A minibinder against a snake C-type lectin-like protein

The surface covered by this binder was built mainly from helices bearing aromatic and aliphatic side chains, bordered by a short strand and a loop with accessible backbone groups. It belonged to C-type lectin domain family 2 member B-like, from snakes, and the binder was a three-helix protein of 77 residues. Every structure and binding outcome described here was computed, not measured.

Target sequence: MLENRTKEEAALWQWKILTLTEIFRDLQIGKVLNCSICKIQWMQLSKKCYFFRNREMNWYSSQAFCQEENADLMVVTSKEEMQFLKFHASMQYYLDPKRYQYDKFWIGLAYDIVERRWLWIDGTAFKPSRYGALGDHGCAYVQNESLRSQPCGDVAKSICETTVQFGWSI

Starting binder sequence: NKMSPEEREVYMKFLPLLISQKLATVYRLIELMKKDPDNEEFKRDALENIEQLIRVAKFQGWKEMVEYLEKLKKEVQ

The two are predicted to dock like this:
Amino acid sequence: MLENRTKEEAALWQWKILTLTEIFRDLQIGKVLNCSICKIQWMQLSKKCYFFRNREMNWYSSQAFCQEENADLMVVTSKEEMQFLKFHASMQYYLDPKRYQYDKFWIGLAYDIVERRWLWIDGTAFKPSRYGALGDHGCAYVQNESLRSQPCGDVAKSICETTVQFGWSI
Amino acid sequence: NKMSPEEREVYMKFLPLLISQKLATVYRLIELMKKDPDNEEFKRDALENIEQLIRVAKFQGWKEMVEYLEKLKKEVQ
Repeated sequence: MLENRTKEEAALWQWKILTLTEIFRDLQIGKVLNCSICKIQWMQLSKKCYFFRNREMNWYSSQAFCQEENADLMVVTSKEEMQFLKFHASMQYYLDPKRYQYDKFWIGLAYDIVERRWLWIDGTAFKPSRYGALGDHGCAYVQNESLRSQPCGDVAKSICETTVQFGWSI
Repeated sequence: NKMSPEEREVYMKFLPLLISQKLATVYRLIELMKKDPDNEEFKRDALENIEQLIRVAKFQGWKEMVEYLEKLKKEVQ
């Protein structure tokens, strides 16, 4: 009796991943010559580096941690970044069926009381037409494919991001 | 607990990236362990990343990957 096609696809992915790992190891571990290589434990997507922190903290402490690492809370600028975030956030749920709730991840978006609108920490305005509406106070987090808000003093996991550029000091 | 077709597409897009980068991190941590064997933090972090990789490989049904990762885990311990 033949195995279903999903098991054959999994075997193919295993071979592809082992091949990519060998290539990645040769490029990343053997050559440390440019700034595009992320710090250890940081994940790369395109020209950005991301750190998914498991420790839960309030929004302010989460941003302070990111800044100590020369980074900021994640600013979501593309559909690809949102998909990347949702993929990482969902892994624990699918791998541990005893979990009854997706984790919350702080992002770099907060309601600015003075401007009376949601601003990303890079100063750009939040676009509700792209990501859905939020309330009128608090800080934003991602949970289960949704962008949500809660009081900034509440706790959540966090994602730090930084952009690495060649030849720049700082 | 089946993924929707949309969730599966995203999963298949990013899973190779996750696996390759976590495995590279494990190798980097193992090298740091050799250079600074008194620092138990590197060992702890390497084992944690290996365990995460084992859970993913088991979920995917990648038996040879599980076997490789279990052997790697024992060598780090």

Each variant was made from the best design so far, and its swaps were carried forward only if predicted binding improved.

The first variant swapped L to F at position 29, in the binder's first helix, where leucine rested against target I40. Predicted binding was essentially unchanged. The ring reached both I40 and Q41, but the binder shifted and its D45 lost a hydrogen bond to Q41, so gains and losses may have cancelled.

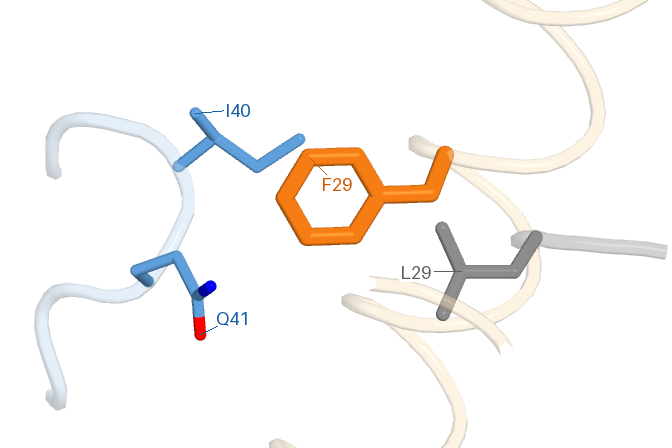
L to F at binder position 29, with the old side chain gray, the new one orange, and target I40 and Q41 blue. Throughout, dashed lines are the polar contacts of just the one model drawn; some don't hold up in repeat predictions, and the text doesn't count them.

Two first-helix swaps came next, L to M at position 18 and T to D at position 25. The leucine had touched target F87 and M91, and the threonine target Q41. The pair was predicted to enhance affinity and became the best design so far. In a shifted pose, methionine kept both contacts and added target M43, while aspartate met target I40 and hydrogen-bonded to the Q41 backbone. Binder E7 also gained a salt bridge to target K86. A flexible nonpolar chain and a backbone-binding carboxylate both plausibly suited their sites, but neither was tested alone.

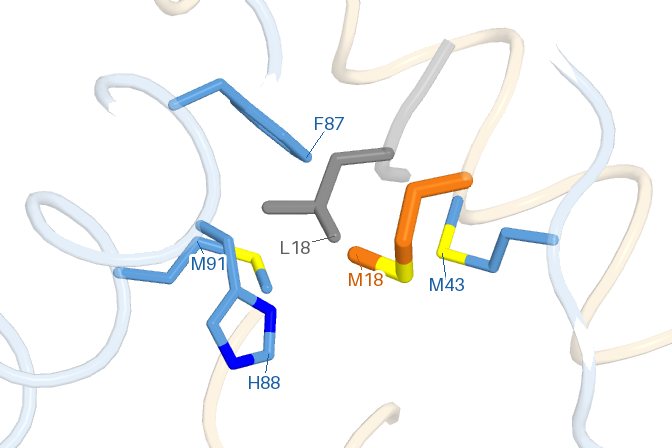
L to M at position 18, with target M43, F87, H88 and M91.

F to L at position 14 replaced a first-helix ring lying among target L45, Q83, F84 and F87. This variant was predicted to bind less favorably than the best design so far. Leucine held only the two phenylalanines and the binder moved, suggesting that it filled the site incompletely.

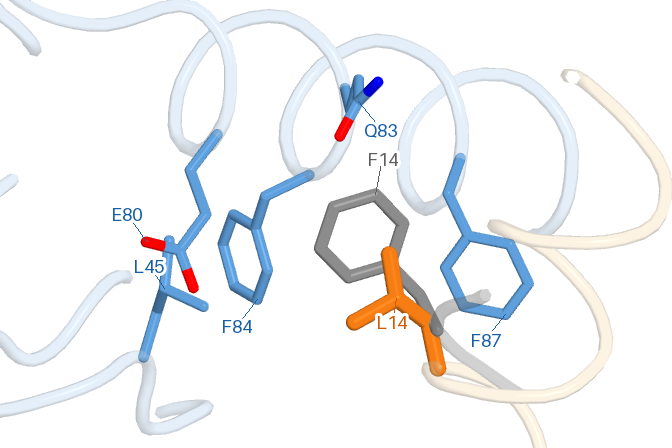
F to L at position 14, with target L45, Q83, F84 and F87.

Another variant combined F to W at position 14, in that same cluster, with R to G at position 8, where the first helix placed arginine near the like charge of target K16. Predicted binding weakened greatly. Glycine made no lasting contact, and tryptophan traded Q83 for target E80. The larger ring may have fitted poorly, or glycine may have loosened the helix.

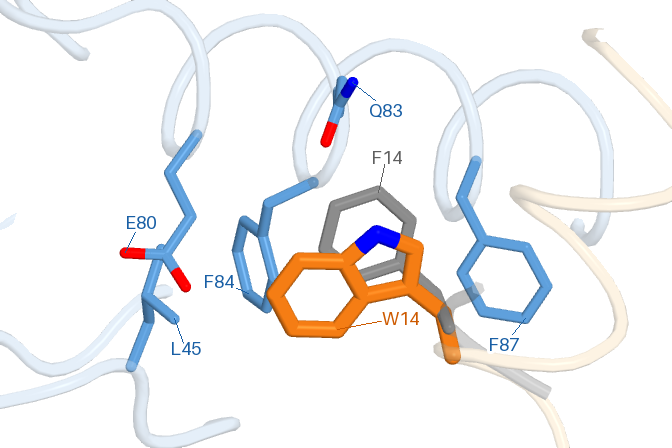
F to W at position 14, with target L45, E80, Q83, F84 and F87.

L to Y at position 17 changed a first-helix residue that only grazed target Q44 and L45. The swap was predicted to reduce affinity. Tyrosine merely brushed target M43 and the binder shifted, but such faint contacts did not explain the loss.

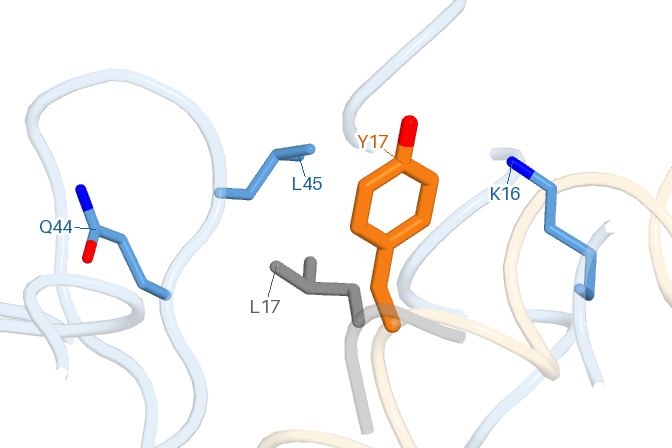
L to Y at position 17, with target K16, Q44 and L45.

F to I at position 14 put a branched chain where the ring had met target L45, Q83, F84 and F87. The modelled variant bound far less favorably. It could not be placed reliably on the target, so its contacts were unknown. Branching next to the backbone may have suited the site and the helix less than leucine's shape did.

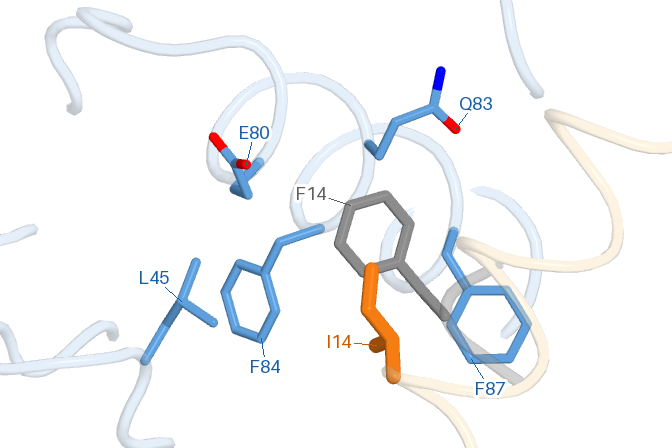
F to I at position 14, with target L45, Q83, F84 and F87.

F to A at position 14 exchanged the ring among those same residues for a methyl group. Computed binding weakened sharply, again with no dependable arrangement of the complex. Alanine presumably left the hydrophobic site largely empty.

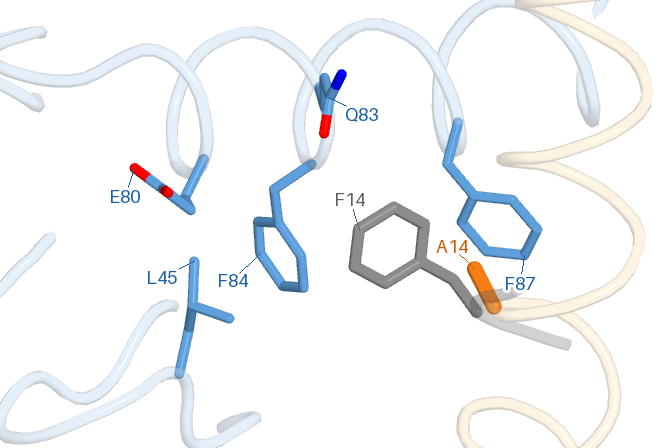
F to A at position 14, with target L45, Q83, F84 and F87.

L to Y at position 15 altered the neighboring residue, which leaned on target F87. The prediction was a reduction in affinity. Tyrosine kept F87 and added target L20, but binder M3 and E7 lost interactions with target Y94, and the salt bridge to K86 disappeared. Accommodating the ring may have cost more than its extra contact returned.

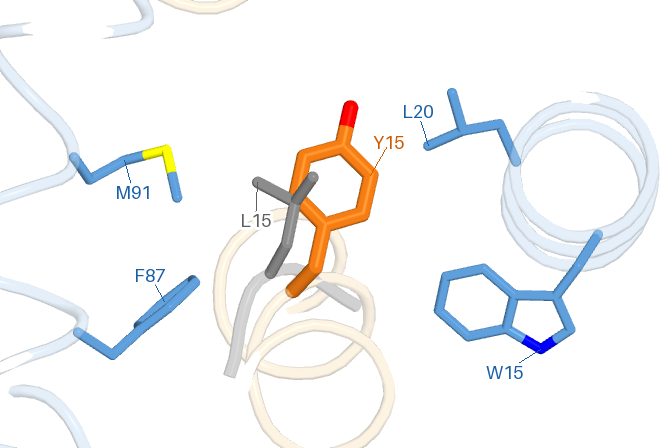
L to Y at position 15, with target W15, L20, F87 and M91.

Y to L at position 11 replaced a first-helix ring lying against target F87 and M91. The variant was predicted to bind about as favorably as the best design so far and was not kept. Leucine retained both partners despite a shift in pose, suggesting that nonpolar bulk sufficed here.

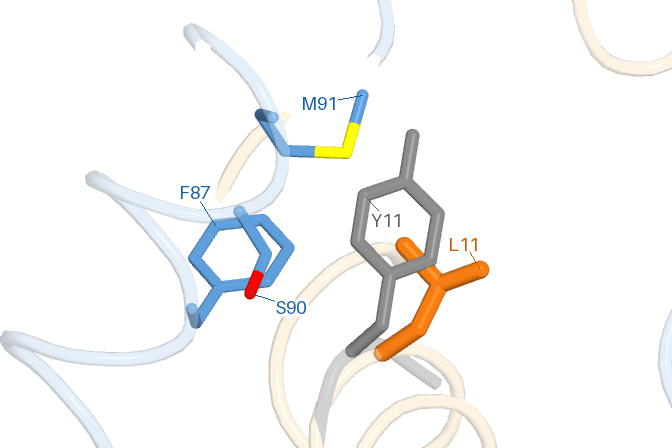
Y to L at position 11, with target F87, S90 and M91.

Y to E at position 11, facing the same partners, was paired with L to Y at position 32, where the first helix skimmed target I40. Predicted binding weakened. The new tyrosine settled against I40, but glutamate made only glancing contact with target W15 and F87. A charge on a nonpolar patch was a likely cause, though the swaps were not separated.

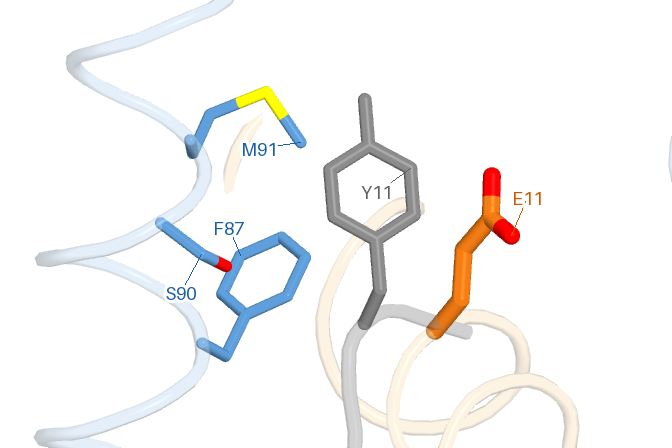
Y to E at position 11, with target F87, S90 and M91.

K to N at position 2, a loop residue lightly touching target Y94, accompanied a repeat of F to L at position 14 in its hydrophobic cluster. Together they were predicted to reduce affinity greatly. Asparagine had no persistent partner, and leucine again held only target F84 and F87. The loss exceeded that with leucine alone, implicating the loop swap, although its sparse contacts did not show why.

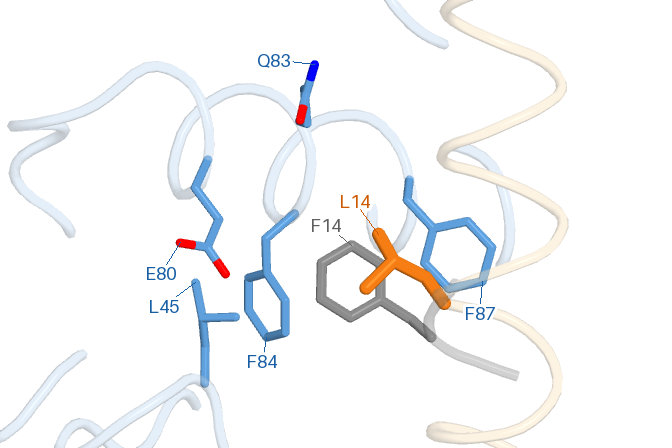
F to L at position 14, with target L45, E80, Q83, F84 and F87.

S to V at position 20 changed a small polar residue of the first helix that touched target I23. The modelled variant bound more favorably and became the best design so far. Valine lay against target L20, while binder A24 and Y27 gained contact with target F24. Replacing a hydroxyl with hydrocarbon probably suited this oily stretch of target helix.

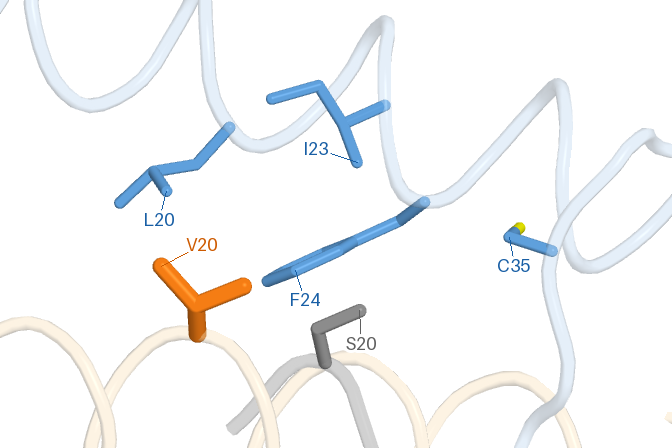
S to V at position 20, with target L20, I23 and F24.

Q to F at position 52, in the second helix, replaced a glutamine resting on target M91. Computed binding weakened. The ring kept M91 and added target L95, but binder E7 lost its hydrogen bond to target Y102, and binder V10 left K86. These distant losses may have outweighed the local gain.

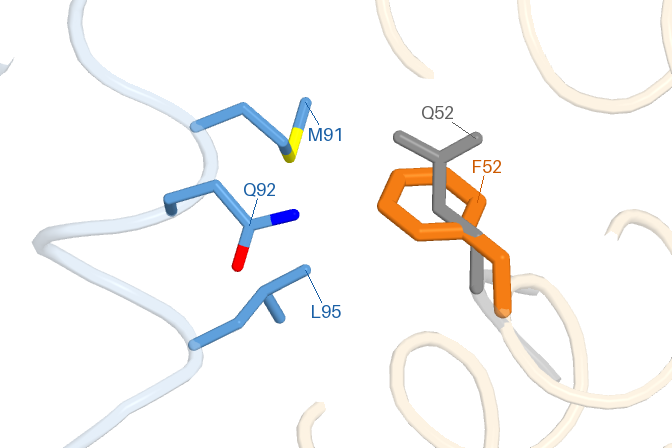
Q to F at position 52, with target M91, Q92 and L95.

Q to T at position 21 came with M to I at position 65. The first-helix glutamine had touched target M43 and Q44 and hydrogen-bonded to the Q44 backbone, while the third-helix methionine had covered target W13 and I17. A large reduction in affinity was predicted. The binder shifted, threonine kept only M43, and isoleucine met target K16 instead. Both replacements probably lacked reach, but their separate costs were unknown.

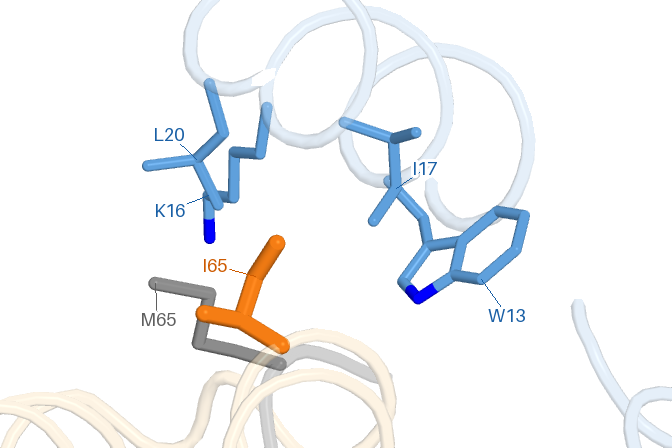
M to I at position 65, with target W13, K16, I17 and L20.

L to Y at position 29 revisited the leucine on target I40. This variant was predicted to bind less favorably than the best design so far. Tyrosine touched I40 and Q41 and hydrogen-bonded to Q41, yet binder E7 lost contacts with target K86 and Y94. Since phenylalanine had been neutral here, the hydroxyl or the intervening swaps may have made the difference.

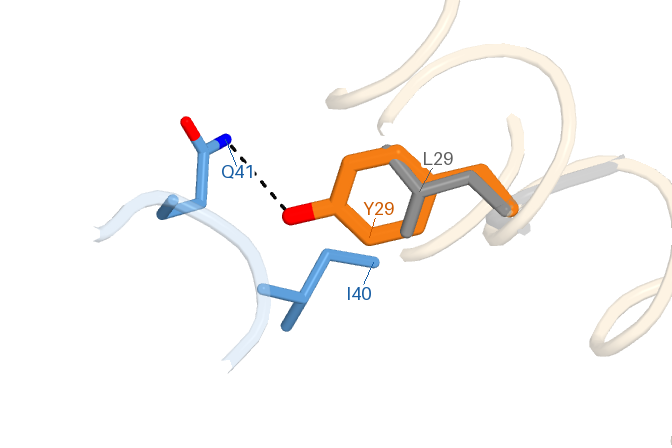
L to Y at position 29, with target I40 and Q41.

L to I at position 23 changed a first-helix residue lying on target F24. Predicted binding was about the same, so leucine stayed. Isoleucine met target T21 instead, apparently exchanging one modest contact for another.

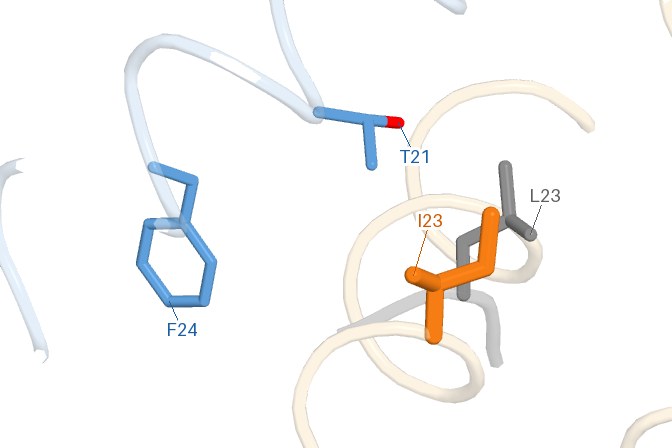
L to I at position 23, with target T21 and F24.

The best design overall carried L to M at position 18, T to D at position 25 and S to V at position 20. It had a confidently modelled interface and was predicted to bind far better than the start.

Final binder sequence: NKMSPEEREVYMKFLPLMIVQKLADVYRLIELMKKDPDNEEFKRDALENIEQLIRVAKFQGWKEMVEYLEKLKKEVQ

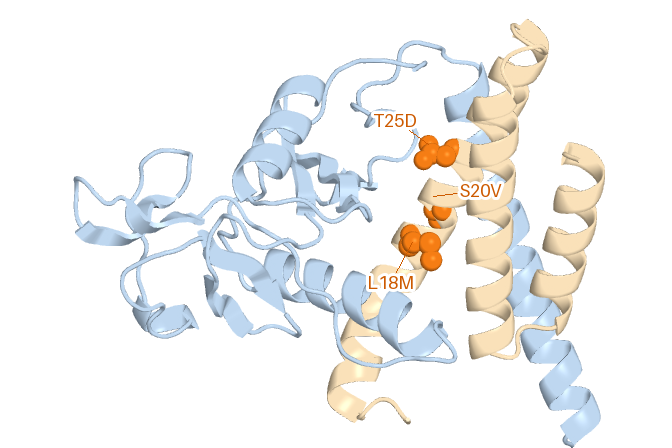
The final complex, with the target pale blue, the binder pale orange and the swapped side chains as orange spheres.

For this target, the predictions favored a first helix anchored by binder F14 among target L45, Q83, F84 and F87, where smaller and larger replacements all fared worse. Around it they favored nonpolar bulk at binder position 11, leucine at 15, valine at 20, and methionine at 18 together with aspartate at 25. Binder Q21 and D25 supplied hydrogen bonds to the target backbone, E7 paired with target K86, and M65 covered target W13 and I17. The predictions disfavored tyrosine at binder positions 15, 17 and 29, phenylalanine at 52, and the paired swaps that put a charge at 11 or shortened 21 and 65. An added ring often won a local contact while distant ones slipped, so the favored side chains were those that fitted their own site and preserved the hold of E7.